User: The target is a bacterial anti-sigma factor antagonist: MAVYRRIELTSFSGTSGDVTLVRFVDRKIIDATNIQELGDELFSLVEKEGRKLLVLNFTSVEFLSSAALNKLIILEKKVKAHSGKMRLCQLRPEIYEVFAITRLNQLFDIKGTEGEALTGL

The starting binder is this nanobody: QVQLQESGGGLVQPGGSLRLSCAASGFTFSKYAMSWVRQAPGEGREWVSSITSKGGLIYYADSVKGRFTIARDNVKNTLYLLMDSLKSDDTAVYYCARLPRTPGGEASWGQGTQVTVSS

This is the structural model for those sequences.
Amino acid sequence: MAVYRRIELTSFSGTSGDVTLVRFVDRKIIDATNIQELGDELFSLVEKEGRKLLVLNFTSVEFLSSAALNKLIILEKKVKAHSGKMRLCQLRPEIYEVFAITRLNQLFDIKGTEGEALTGL
Amino acid sequence: QVQLQESGGGLVQPGGSLRLSCAASGFTFSKYAMSWVRQAPGEGREWVSSITSKGGLIYYADSVKGRFTIARDNVKNTLYLLMDSLKSDDTAVYYCARLPRTPGGEASWGQGTQVTVSS
């Protein structure tokens, strides 16, 4: 059983295969070392464990640096390269506004709630 | 109920400057990120610049970096665009936009103000 320090996982069966729900341990995703570890853990879900359907739940996240945003952009590319799908959900308005001003809200499939993000997966 | 009213456009020579204003009402201005977007004749809309609700982060399109400055006054509920070193390619209708705070929300737009850069 893999042990993750920056994320917590829940798996369940979806319509198109197993869905991985990802929650974040850190309230503030700012520290360079923690962001590197977070990236490594997220990338391993796709590259090493072959997970194709990801839902990232940001309920616990109060701050997200530009370095952390770059990790999410890379993750989206890796998921697409493995014929998967990724959705983000439960972003606080302060966090969502950063996605809106950077136009990353057009890159990512973002839903308001976890239930909405799981619909059709 | 959301109202965005742009002003300050006009005719200017190349190399000139203009300051656009956008007066906001009908919502809590200080809670929303804002953008300037422009549309030249026969073209689609082109994003120009965005600013966060508190002004902490600012972004510019490459085509206007170093020439345009976005600013906001949360006391006066006004968004600004200071345009320097204007070129003919900057000729467009300039729109103020209120960005959504949540997924599934829509931007709100003003009526626009015409900027014409011509000798």

Where do they meet?

Reply: The site is mostly helical, running from target Pro93 through Tyr96, Glu97 and Ala100 to Ile101 and Thr102, with a nearby loop adding Ile110 and Lys111. The binder's CDR2 loop lies over target Glu97, Ile101 and Thr102, while CDR3 shares Ile101 and covers the rest. Numbering is sequential along each chain and follows no antibody scheme. All structures and outcomes here come from computation, not measurement.

User: Each step builds on the best design so far, the template. What comes of changing binder glycine 104 to aspartate and alanine 107 to isoleucine?

Reply: The variant is predicted to bind better and becomes the template. Neither CDR3 position has a lasting target contact beforehand, and Ile107 still has none. Asp104 sits near target Glu116, a normally unfavorable pairing of negative charges. The contacts do not explain the gain, and neither substitution can be credited alone.

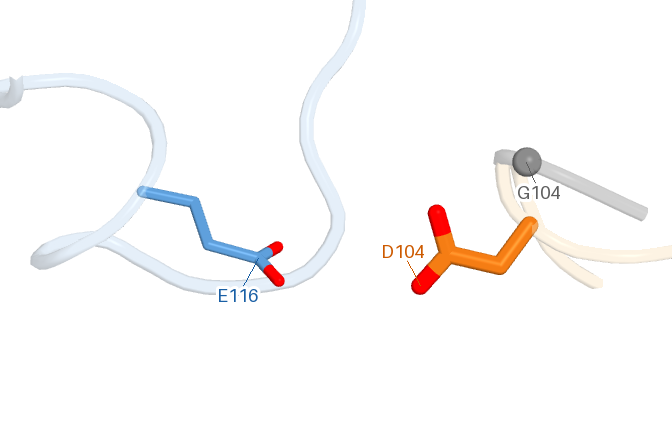
Glycine 104 to aspartate near target Glu116, with the old residue gray, the new side chain orange and the target blue. Each close-up shows one of several predicted models, with close polar atoms joined by dashes; the text counts only contacts that most of the models share.

User: And arginine 101 to tyrosine?

Reply: This is predicted to destabilize the complex greatly, so arginine stays. Both side chains rest against target Pro93 from CDR3. Preserving that contact seems insufficient, and arginine's charge or shape may matter too.

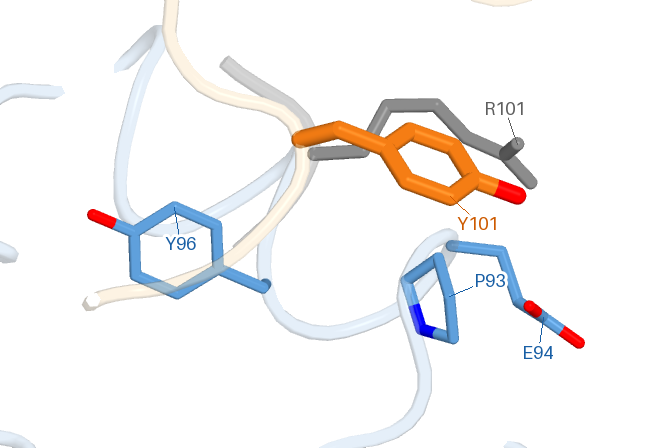
Arginine 101 to tyrosine, with target Pro93, Glu94 and Tyr96.

User: What about threonine 52 to isoleucine with serine 53 to arginine, in CDR2?

Reply: The pair is predicted to bind far worse and is dropped. In the template, Thr52 lies against target Glu97 and Ile101, and Ser53 hydrogen bonds to Glu97 through both backbone and side chain. The variant cannot be placed reliably. Arginine might seem a good partner for glutamate, but it may be too long to replace serine here.

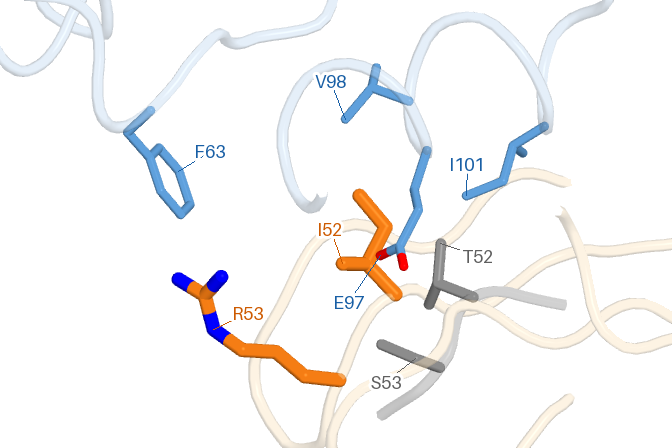
Threonine 52 to isoleucine and serine 53 to arginine, with target Phe63, Glu97, Val98 and Ile101.

User: Alanine 33 to histidine, together with arginine 101 to isoleucine?

Reply: Much worse binding is predicted, and the template stands. Its Ala33, in CDR1, grazes target Glu97 and Ile101, while its Arg101 meets Pro93. The variant's position is uncertain. Histidine could crowd the helix, losing arginine could be costly, or both.

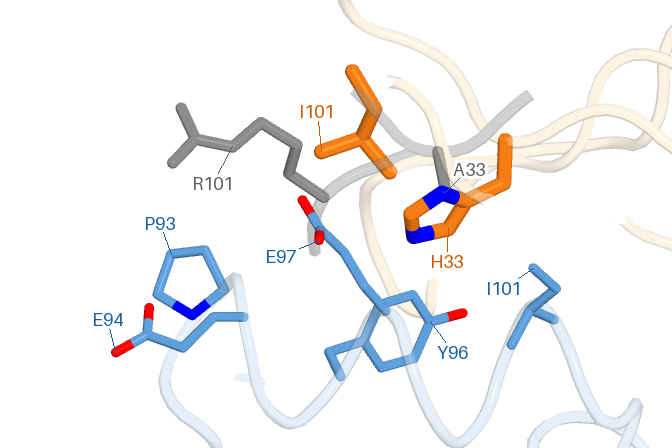
Alanine 33 to histidine and arginine 101 to isoleucine, with target Pro93, Glu94, Tyr96, Glu97 and Ile101.

User: How does serine 53 to threonine fare?

Reply: It is predicted to destabilize the complex severely, so serine remains. Threonine keeps a hydroxyl but adds a methyl group beside it. No dependable structure emerges, though a reasonable inference is that the branch disturbs the geometry needed for the hydrogen bonds to target Glu97.

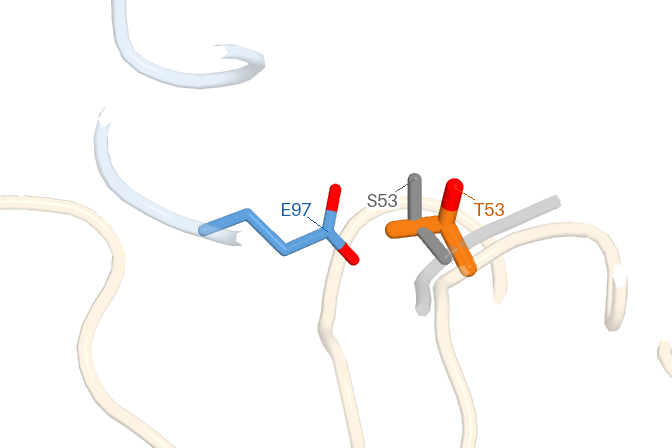
Serine 53 to threonine beside target Glu97.

User: In CDR3, what about proline 100 to glutamine and threonine 102 to methionine?

Reply: This variant is predicted to bind far worse and is set aside. Binder Pro100 only brushes target Tyr96 and Ala100, whereas Gln100 hydrogen bonds to target Asn105. Met102, like the threonine it replaces, skims target Tyr96. Meanwhile, binder Pro103 loses the contact with target Gly112 that it has in the template. Removing a rigid proline may alter the loop more than a new bond can repay, though methionine could contribute.

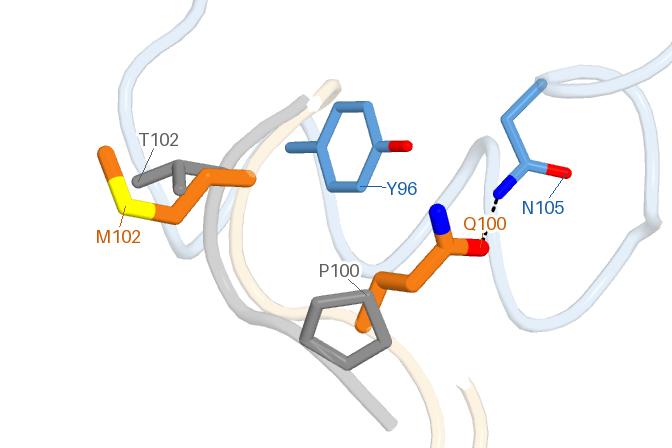
Proline 100 to glutamine and threonine 102 to methionine, with target Tyr96 and Asn105.

User: Suppose serine 53 to threonine comes with leucine 57 to aspartate?

Reply: Together they are predicted to destabilize the complex greatly, and neither is kept. The template's Ser53 bonds to target Glu97, and its Leu57, also in CDR2, lightly touches target Val98 and Ile101. The new contacts are uncertain. Aspartate should suit those nonpolar neighbors poorly, but threonine alone already causes a large loss.

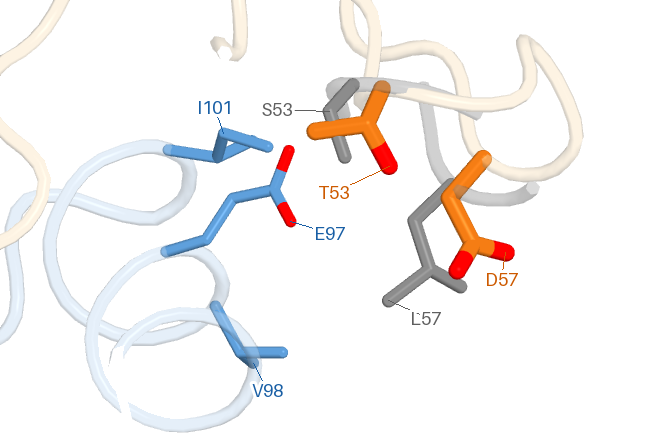
Serine 53 to threonine and leucine 57 to aspartate, with target Glu97, Val98 and Ile101.

User: What does arginine 101 to lysine do?

Reply: The lysine variant is predicted to bind much worse, leaving the template unchanged. Where arginine leans on target Pro93, lysine only grazes Tyr96, and binder Pro103 loses target Gly112. Positive charge alone appears inadequate, so arginine's reach or flat guanidinium group may help seat the loop.

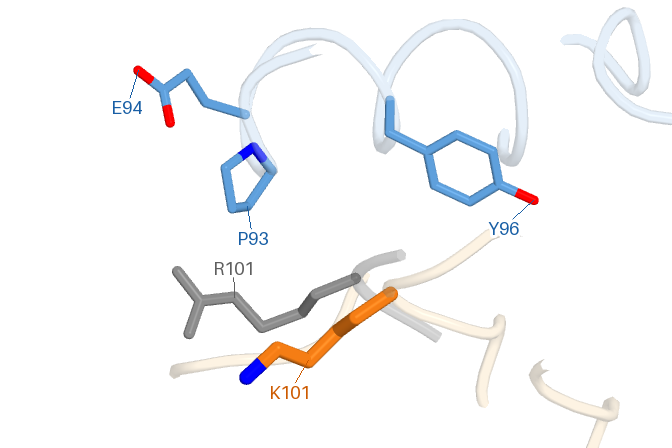
Arginine 101 to lysine, with target Pro93, Glu94 and Tyr96.

User: And isoleucine 51 to arginine plus proline 103 to tyrosine?

Reply: Worse binding is predicted, so neither carries forward. Position 51 in CDR2 has only marginal contact with target Ile101 either way. In CDR3, Tyr103 retains proline's contacts with target Tyr96, Ile110, Lys111 and Gly112 and adds a hydrogen bond to Glu116. However, binder Tyr59 loses target Thr102, suggesting that a disturbance in CDR2 may outweigh the added bond.

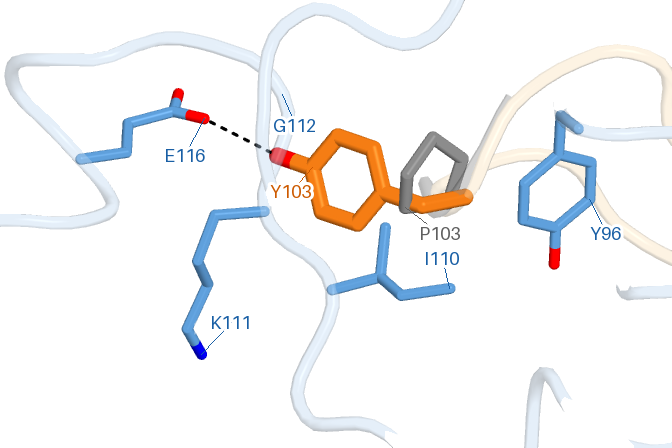
Proline 103 to tyrosine, with target Tyr96, Ile110, Lys111, Gly112 and Glu116.

User: Arginine 101 to tryptophan?

Reply: Tryptophan is predicted to destabilize the complex severely and is rejected. The binder has no trustworthy placement, so it is unclear whether anything replaces arginine against target Pro93. A broad, rigid ring is presumably a poor stand-in for a flexible chain with a guanidinium tip.

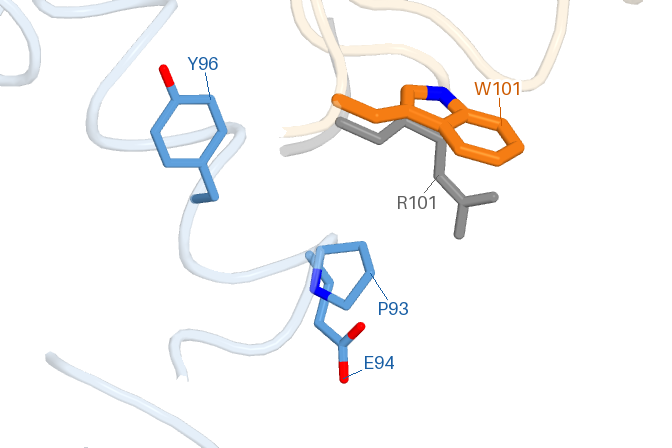
Arginine 101 to tryptophan, with target Pro93, Glu94 and Tyr96.

User: In CDR1, how about tyrosine 32 to arginine?

Reply: It is predicted to bind worse, and tyrosine stays. Either residue just reaches target Glu97, and arginine forms no salt bridge with it. Binder Pro100 gains contact with target Tyr96, while binder Thr52 loses Glu97. The cost may come from this rearrangement.

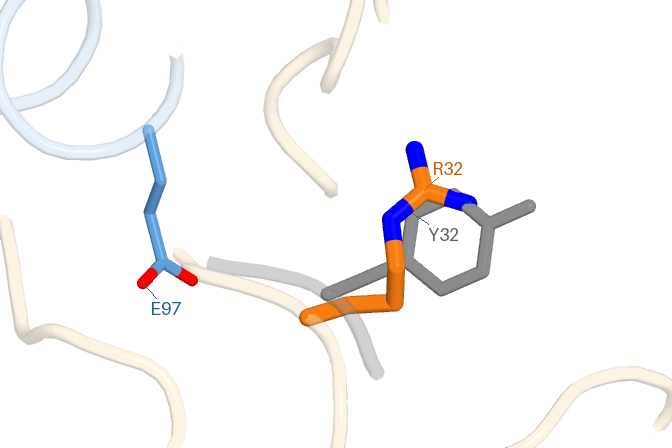
Tyrosine 32 to arginine near target Glu97.

User: What happens with arginine 101 to leucine?

Reply: Far worse binding is predicted, so the template holds. Leucine might be expected to suit the nonpolar ring of target Pro93, arginine's partner, yet the model finds no convincing arrangement. Arginine probably supplies more than a hydrocarbon surface.

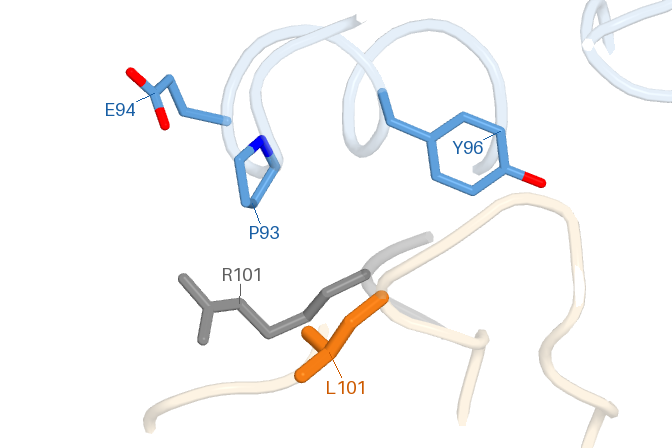
Arginine 101 to leucine, with target Pro93, Glu94 and Tyr96.

User: And arginine 101 to leucine combined with proline 103 to isoleucine?

Reply: The combination is predicted to destabilize the complex greatly and is discarded. It replaces the residues covering target Pro93, Tyr96 and the Ile110 to Gly112 loop, and the new contacts cannot be assigned. Isoleucine does not rescue the leucine substitution, but its own effect is unknown.

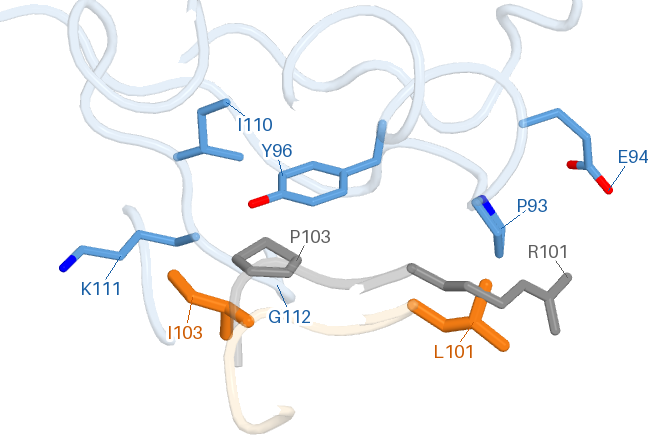
Arginine 101 to leucine and proline 103 to isoleucine, overlaid on the earlier design's pose, with target Pro93, Glu94, Tyr96, Ile110, Lys111 and Gly112.

User: What about serine 50 to glycine with threonine 52 to tyrosine?

Reply: This pair is predicted to stabilize the complex, and both enter the template. In CDR2, Ser50 sits against target Ile101, which Gly50 only brushes. Tyr52 keeps threonine's contact with target Glu97 but not with Ile101. These reduced contacts do not explain the gain. Glycine may let the binder settle differently, but its effect is not isolated.

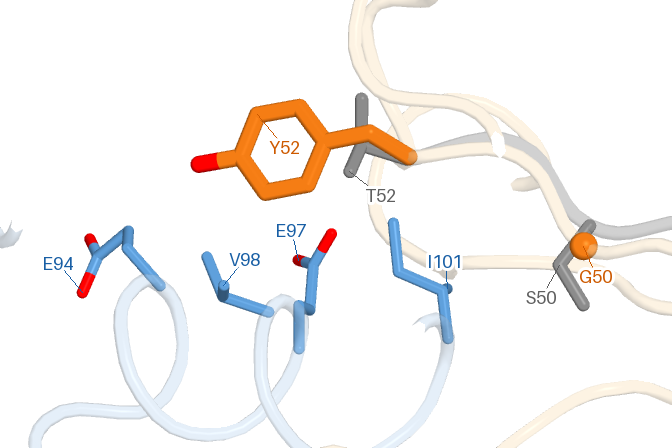
Serine 50 to glycine and threonine 52 to tyrosine, with target Glu94, Glu97, Val98 and Ile101.

User: How do tyrosine 59 to leucine and proline 100 to phenylalanine compare with that template?

Reply: The variant is predicted to bind far worse and is not retained. Binder Tyr59 in CDR2 covers target Ile101 and Thr102, while Pro100 in CDR3 skims target Tyr96 and Ala100. With no reliable structure for the variant, the loss of an aromatic surface and a reshaped CDR3 are both possible causes.

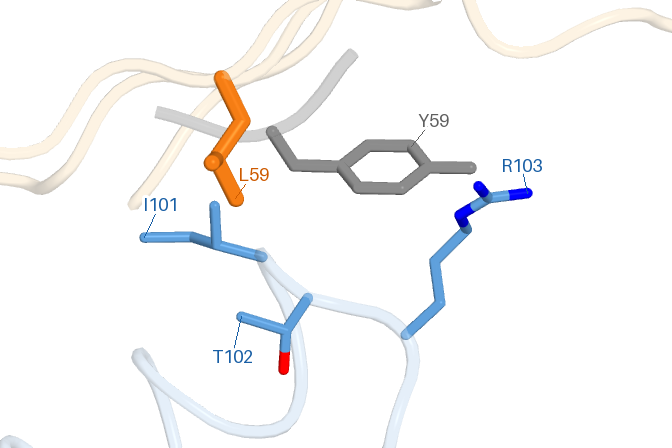
Tyrosine 59 to leucine, with target Ile101, Thr102 and Arg103.

User: Alanine 33 to valine and leucine 99 to phenylalanine?

Reply: These are predicted to destabilize the complex severely, so both are dropped. In this template, Ala33 fits against target Glu97, and Leu99 in CDR3 against target Ala100 and Ile101. Both substitutions add bulk where room may be scarce, although the variant's placement is too uncertain to show a clash.

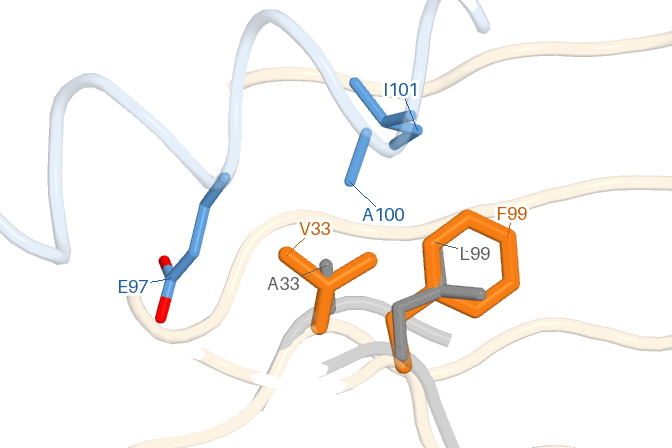
Alanine 33 to valine and leucine 99 to phenylalanine, with target Glu97, Ala100 and Ile101.

User: What does tyrosine 52 to serine do?

Reply: The serine variant is predicted to bind better and becomes the template. Tyr52 presses on target Glu97, whereas Ser52 only lightly touches Glu97 and Ile101. With glycine at binder position 50, a small residue here may leave neighboring Ser53 freer to engage the glutamate.

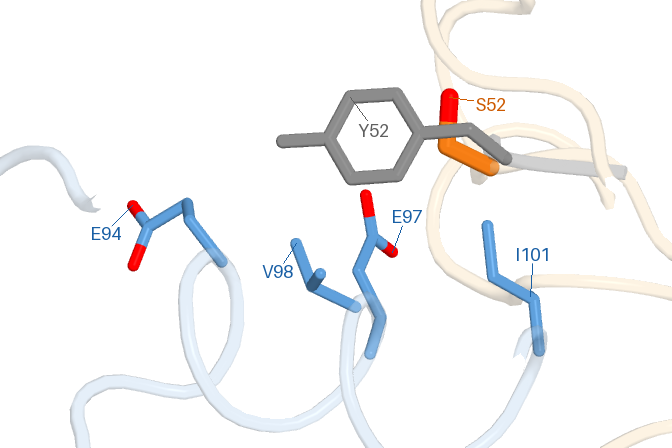
Tyrosine 52 to serine, with target Glu94, Glu97, Val98 and Ile101.

User: And leucine 99 to tryptophan with proline 103 to phenylalanine?

Reply: Much worse binding is predicted, and the template stays. The binder shifts on the target. Trp99 meets target Glu94 in place of Ala100 and Ile101. Phe103 leaves proline's patch around target Tyr96 and Ile110 for Leu64, Ser65, Ser66, Leu69, Val98, Phe99 and Leu104, and binder Arg101 loses target Pro93. The two large rings probably cannot both fit the original arrangement.

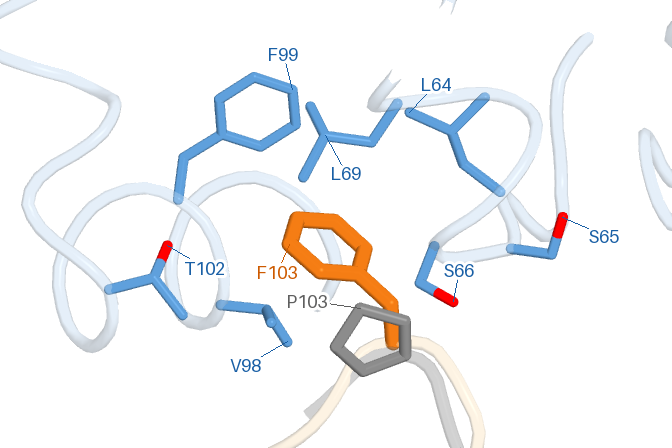
Proline 103 to phenylalanine, with the old binder overlaid on the new pose beside target Leu64, Ser65, Ser66, Leu69, Val98, Phe99 and Thr102.

User: Which design ranks highest overall?

Reply: The current template does: QVQLQESGGGLVQPGGSLRLSCAASGFTFSKYAMSWVRQAPGEGREWVSGISSKGGLIYYADSVKGRFTIARDNVKNTLYLLMDSLKSDDTAVYYCARLPRTPDGEISWGQGTQVTVSS

It is predicted to bind far better than the start. Its net substitutions are serine 50 to glycine, threonine 52 to serine, glycine 104 to aspartate and alanine 107 to isoleucine. Its interface is modelled with confidence, and the main contacts all come from unchanged residues.

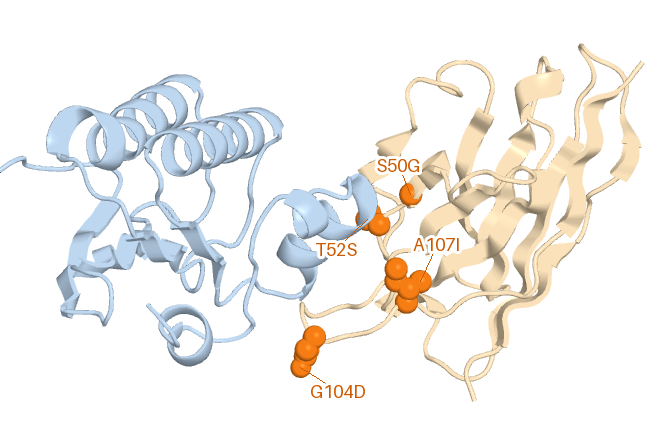
The whole final complex, with the target pale blue, the binder pale orange and side chains that differ from the start as orange spheres.

User: So what does this target want from a binder?

Reply: The predictions favor small residues around target Glu97, with binder Ser53 supplying hydrogen bonds and Ala33 fitting alongside. Target Ile101 and its neighbors take nonpolar and aromatic cover from binder Leu57, Tyr59 and Leu99, while framework Trp47 meets target Arg103. In CDR3, they favor Arg101 against target Pro93, and Pro103 against target Tyr96 and the Ile110 to Gly112 loop. They also favor binder Gly50 with Ser52, and Asp104 with Ile107, for reasons the contacts leave unclear.

The clearest things to avoid in the binder are threonine at 53 and replacing Arg101, even with lysine. Arginine at 32 carries a smaller predicted cost. Added bulk at 33 or 99, charge at 57, and loss of Tyr59 or either CDR3 proline also look unfavorable, though that evidence comes only from paired substitutions.